Shaping a minibinder against ribosome-binding factor A

The target, bacterial ribosome-binding factor A: MLDYKRTDRIGALMQREISDILQRQIKDPRVGFCTVTHVEVSNDLRHAKVRVSIMGDENQRQNSMAGLKNAAGFIRREIGQRLSLRYTPEIRFIRDKSVDYILTVDKLLKEIETEYGKGARVKKLY

The starting binder, 63 residues long: MPRITERELERIVRFLEYRLPNARRYLRYRREEEKPEARQILNRIENQLEEARRYLRRVRRSQ

Modelled complex:
Amino acid sequence: MLDYKRTDRIGALMQREISDILQRQIKDPRVGFCTVTHVEVSNDLRHAKVRVSIMGDENQRQNSMAGLKNAAGFIRREIGQRLSLRYTPEIRFIRDKSVDYILTVDKLLKEIETEYGKGARVKKLY
Amino acid sequence: MPRITERELERIVRFLEYRLPNARRYLRYRREEEKPEARQILNRIENQLEEARRYLRRVRRSQ
């Protein structure tokens, strides 16, 4: 019970810090716009699975995953410093496929435009 | 008449609301030559959220 709440809190802290590191400090051109959706920390605090949603086509997603894998050591060290952890979990990035419906958002919005008219929305699109 | 459930649309809206501040930070910290693409990403997400919210309101009224 107590260990569960601690790992959940650490996961939430890591999610915030990893998100910040990805946007501010990762300069690898292979890594596009990625969103951290969840961080699951093992009960022994030694491993963290970081789930990411990646914008783009399959090639762009594969390139981002490769870049994230290459940066995992840097991100781990930065997390240890920011959170003042005695031992920082090893980080593994996993693509979050549970948001596949998000990958079709543009298609859904196009359908909305055709079903409900295009007047005001068309003007906004330029 | 809607092809998407209210629950699915609510999840889309919540995800876009979460993604939006991340896209703003992405734009803020990109190199100058990368900012046009990052701005396009941000604008797309803003537009997606606006349209998803409008559609959610319509689905809720029709139900």

The binder lays two helices across the site. At the center, target Phe33 is surrounded by binder Arg19, Asn22, Ala23, Tyr26, Ile41 and Ile45, with target Thr35, Ser53 and Met55 nearby. On one side, the end of the binder's first helix meets target Gln23 and Arg24. On the other, both helices touch a largely hydrophobic helical surface running from target Tyr101 to Tyr116.

All structures and binding effects here are computed predictions, not experimental measurements. Each step mutates the incumbent, the best design so far, and only improvements are carried forward.

Step 1 makes p.Phe15Arg, and the predicted interface is far worse than the incumbent's. Phe15, in the binder's first helix, rests against target Ile102. With arginine there, the binder cannot be placed reliably, probably because a charged group suits this nonpolar patch poorly.

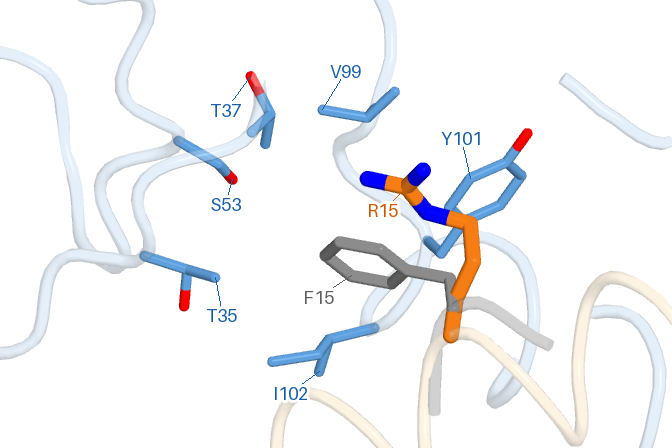
The p.Phe15Arg site, with the old side chain in gray, the new one in orange, and target residues including Val99, Tyr101 and Ile102 in blue. In every panel, a dashed line is a polar contact in that particular model; a bond that most other predictions lack is treated as absent in the text.

In step 2, the computed effect of p.Tyr29His on binding is strongly negative. Binder Tyr29 lies against target Arg24 at the end of the first helix, and the variant has no dependable pose. The smaller, more polar histidine ring may cover the arginine less well.

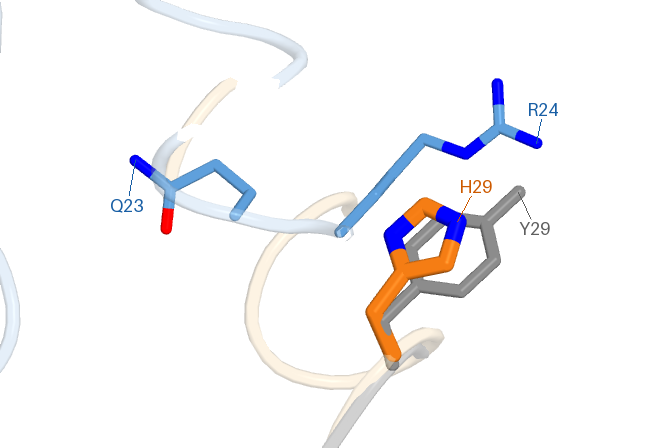
The p.Tyr29His variant laid onto the earlier pose, beside target Gln23 and Arg24.

Step 3 is p.Glu51Arg: a much worse binder, by prediction. This second-helix position keeps its contact with target Leu109 and gains a salt bridge to Glu113. The pose shifts, bringing binder Tyr55 to target Glu113 and binder Ile4 to target Ile112. These gains do not explain the loss, but they warn against judging a mutation by one attractive interaction.

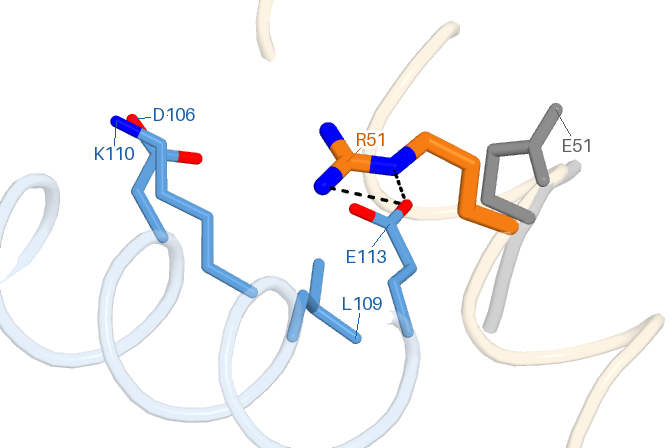
The p.Glu51Arg site near target Leu109 and Glu113, with the old binder laid onto the new pose.

For step 4, consider p.Glu50Arg, which is expected to leave binding about the same. Neither side chain at this second-helix position holds a contact with the target, which probably explains why the charge can be reversed.

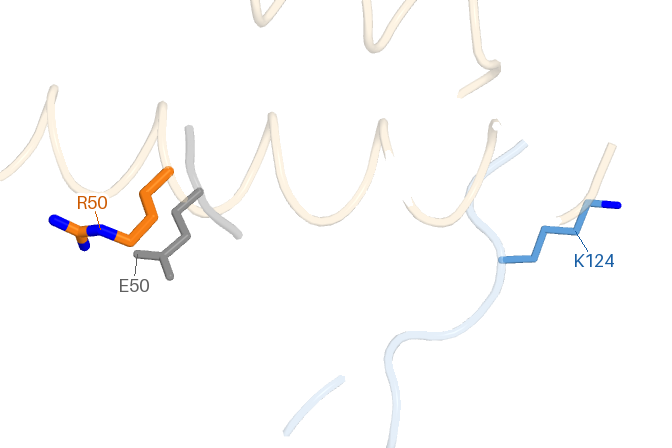
The p.Glu50Arg site, shown with target Lys124.

In step 5, variant p.Ile12Phe is modelled as a severely compromised binder. Ile12 of the binder's first helix meets target Tyr101, whereas phenylalanine meets target Phe33 and Met55 in a different pose. Although both are hydrophobic, the ring may not fit where the branched chain does.

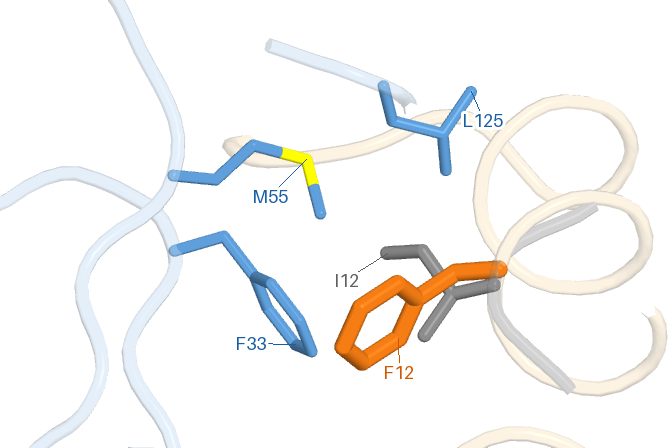
The p.Ile12Phe site near target Phe33 and Met55, with the old binder laid onto the new pose.

Step 6 makes p.Tyr29Arg, and the computed interface falls far below the incumbent's. Where tyrosine leaned on target Arg24, arginine yields no reliable placement. Charge repulsion may contribute, but histidine also fared badly, suggesting that loss of the large aromatic face is the shared problem.

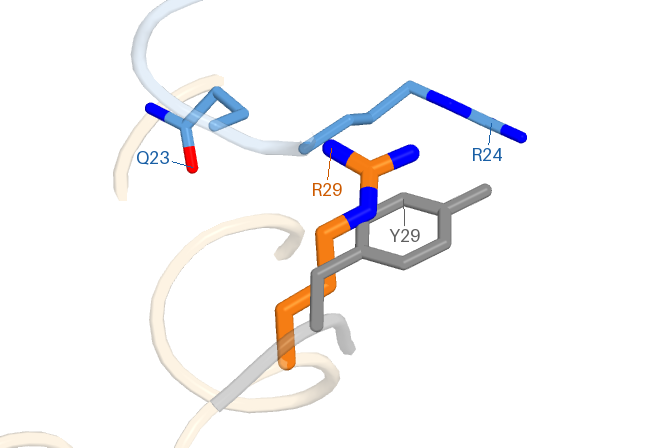
The p.Tyr29Arg site beside target Gln23 and Arg24.

In step 7, the predicted effect of p.Phe15Lys with p.Tyr29His is strongly negative. The rings that met target Ile102 and Arg24 are both replaced, and the pose becomes uncertain. Histidine was already damaging alone, so the lysine's share is unknown.

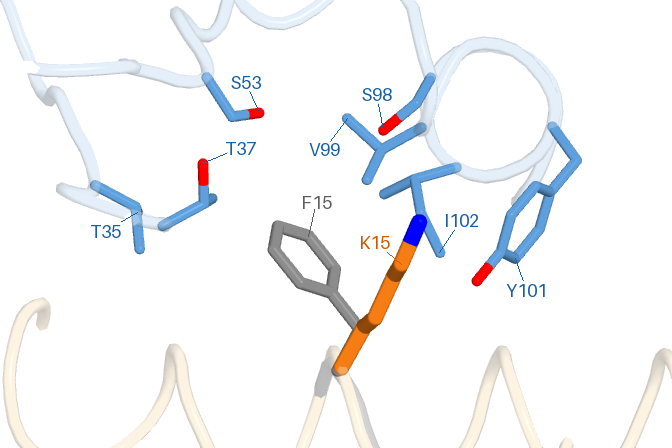
The p.Phe15Lys site near target Val99, Tyr101 and Ile102, with the variant laid onto the earlier pose.

Step 8 is p.Arg58Glu: no real change in predicted binding. Binder Arg58, late in the second helix, only grazes target Tyr116, and glutamate makes no lasting contact. There seems to be little to lose here.

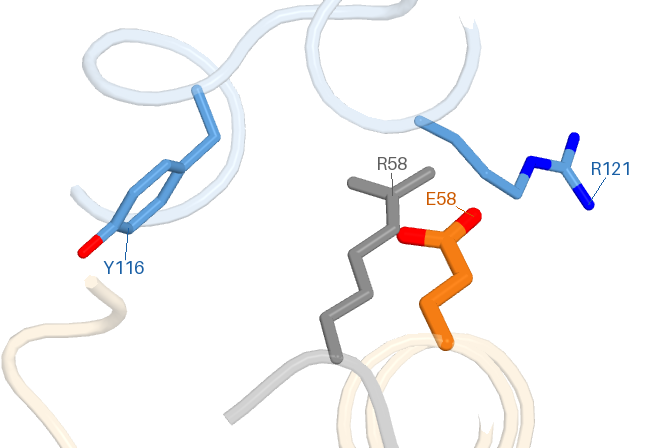
The p.Arg58Glu site with target Tyr116 and Arg121.

For step 9, consider p.Phe15Met, which is expected to worsen binding greatly. Phenylalanine's packing against target Ile102 gives way to a glancing contact with Val105. Binder Arg19 also leaves target Phe33, and binder Glu51 approaches the like charge of target Glu113. Since uncharged methionine also falls short, position 15 probably needs the ring's size and shape as well as its hydrophobicity.

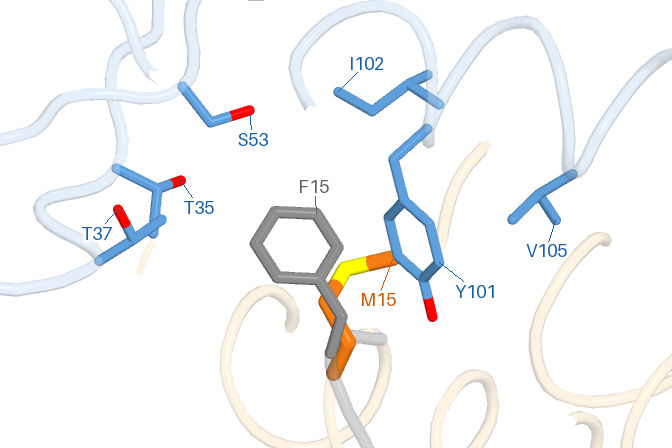
The p.Phe15Met site with target Tyr101, Ile102 and Val105.

In step 10, the variant combining p.Arg11Phe and p.Arg25Phe is modelled as a much weaker binder. In the first helix, binder Arg11 brushes target Tyr101 and binder Arg25 lies against target Gln23. The double mutant has no trustworthy pose, and neither mutation can be blamed separately.

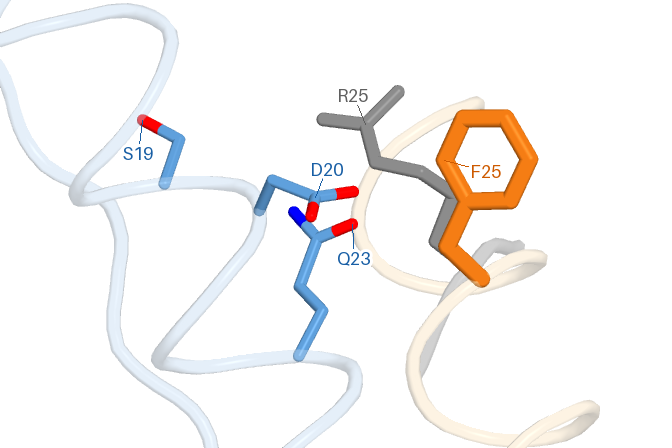
The p.Arg25Phe site with target Ser19, Asp20 and Gln23.

Step 11 makes p.Arg25Ile, and the predicted interface is better than that of the incumbent, until now the starting design. Isoleucine keeps the contact with target Gln23 and adds Arg24, while binder Arg3 gains a distant salt bridge to target Glu111. A compact nonpolar group plausibly fits against the carbon stems of Gln23 and Arg24 without bringing a competing positive charge. This variant becomes the incumbent.

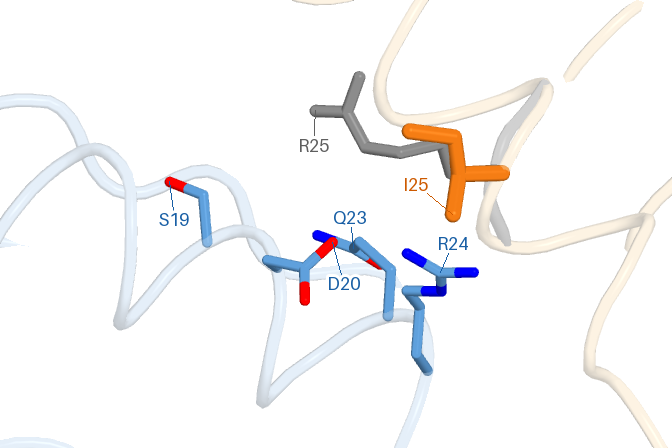
The p.Arg25Ile site with target Gln23 and Arg24.

In step 12, the computed effect of p.Arg44Ala on binding is negative. Arg44 reaches from the binder's second helix to target Met55, and alanine is apparently too short to replace it. The salt bridge from binder Arg3 to target Glu111 also disappears.

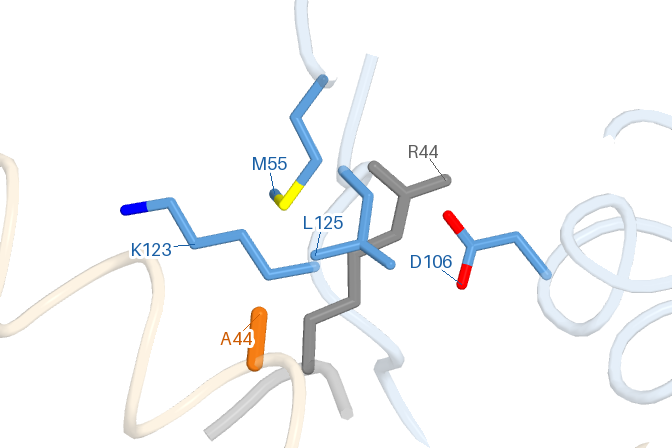
The p.Arg44Ala site with target Met55 and Asp106.

Step 13 pairs p.Tyr26Trp with p.Glu34Arg: a better binder, by prediction. In the incumbent's first helix, Tyr26 covers target Gly32 and Phe33, and the broader tryptophan also reaches Gln23. In the second helix, binder Glu34 only skims target Pro29, whereas arginine settles against it and donates a hydrogen bond to the backbone of target Val31, which a carboxylate cannot do. Binder Asn22 gains contact with target Gln23, while binder Gln48 loses target Val105. Either mutation or both may be responsible, and both join Ile25 in the new incumbent.

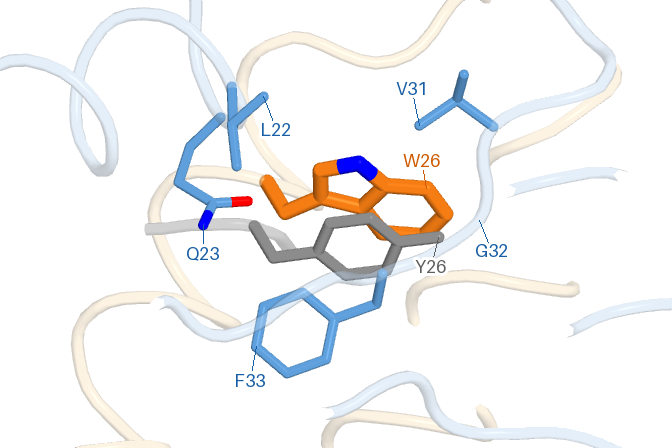
The p.Tyr26Trp site with target Gln23, Gly32 and Phe33.

For step 14, consider p.Ile41Trp with p.Tyr55Ile, a second-helix pair expected to worsen binding. Tryptophan keeps target Phe33 and Met55 and adds Gly32, while isoleucine retains target Leu109 and Ile112. The pose shifts, so that binder Ile4 gains target Ile112 but binder Ile25 loses target Arg24. Extra bulk at the center may displace the binder, although the smaller side chain at 55 could also be costly.

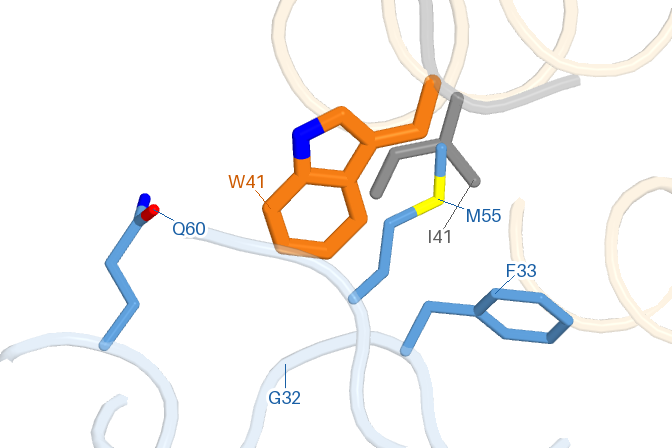
The p.Ile41Trp site with target Gly32, Phe33 and Met55.

In step 15, variant p.Glu51Leu is modelled as equivalent to the incumbent. Glutamate now scarcely reaches target Leu109, whereas leucine sits against both Leu109 and Asp106. Other contacts appear, including binder Phe15 with target Thr37, without evident benefit. Position 51 evidently need not be acidic, so the loss in step 3 probably reflects the arginine introduced.

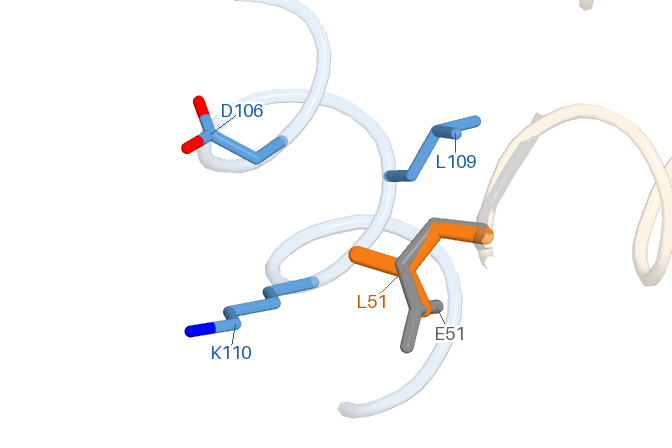
The p.Glu51Leu site with target Asp106, Leu109 and Lys110.

Step 16 makes p.Asn22Gln and p.Arg61Glu, and the predicted interface roughly equals the incumbent's. In the first helix, glutamine keeps target Gln23 and Phe33 and adds a hydrogen bond to Gln23, but binder Tyr18 loses one to target Ser19, perhaps an even trade. Position 61, near the binder's end, holds no target contact with either charge.

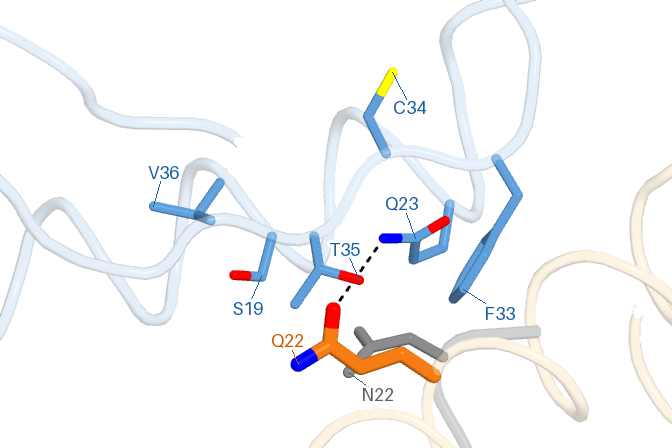
The p.Asn22Gln site with target Ser19, Gln23 and Phe33.

In step 17, the computed effect of p.Tyr29Trp on binding is neutral. Tryptophan gives up tyrosine's hydrogen bond to target Arg24 but still lies against that residue, and its backbone keeps a hydrogen bond to target Lys27. Set beside histidine and arginine, this suggests that a broad aromatic face matters more than the hydroxyl group.

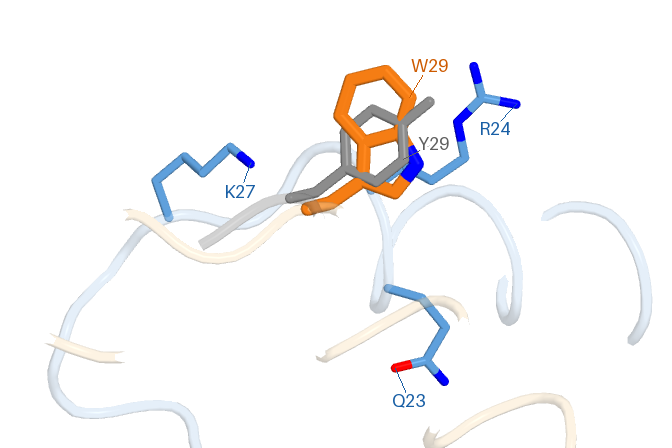
The p.Tyr29Trp site with target Gln23, Arg24 and Lys27.

The best design overall carries p.Arg25Ile, p.Tyr26Trp and p.Glu34Arg. It is predicted to bind far better than the starting design, with a confidently modelled interface.

Its sequence: MPRITERELERIVRFLEYRLPNARIWLRYRREERKPEARQILNRIENQLEEARRYLRRVRRSQ

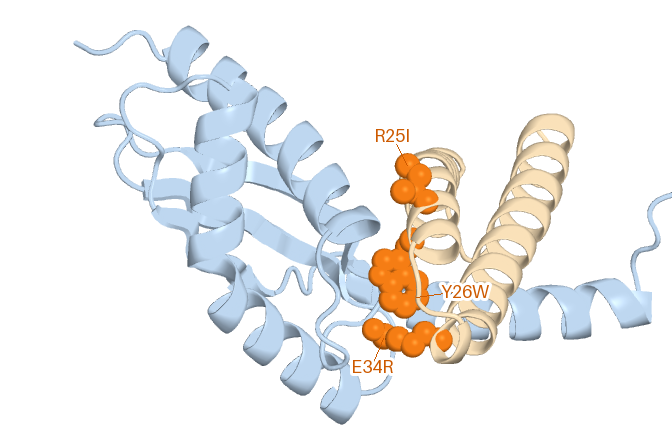
The final complex, with the target in pale blue, the binder in pale orange, and the side chains changed by p.Arg25Ile, p.Tyr26Trp and p.Glu34Arg as orange spheres.

Against this target, the predictions favor a first helix anchored by well-fitted nonpolar side chains: isoleucine at 12 against target Tyr101, phenylalanine at 15 against target Ile102, and tyrosine or tryptophan at 29 against target Arg24. They prefer isoleucine to arginine at 25, and arginine to alanine at 44, where the final model shows a salt bridge to target Asp106. Tryptophan at 26 and arginine at 34 are favored as a pair along the target loop from Pro29 to Phe33. Binder Tyr18, Arg19, Arg30 and Gln48 supply hydrogen bonds, and binder Ile41 and Ile45 cover target Phe33 and Met55, though none of these was tested alone.

The predictions argue against charged or flexible replacements at 15, histidine or arginine at 29, phenylalanine at 12, arginine at 51, and the pairing of tryptophan at 41 with isoleucine at 55. Charge reversals at the peripheral positions 50, 58 and 61 appear to offer little. Added contacts are not enough in themselves, and the favored designs extend the interface while preserving the existing pose.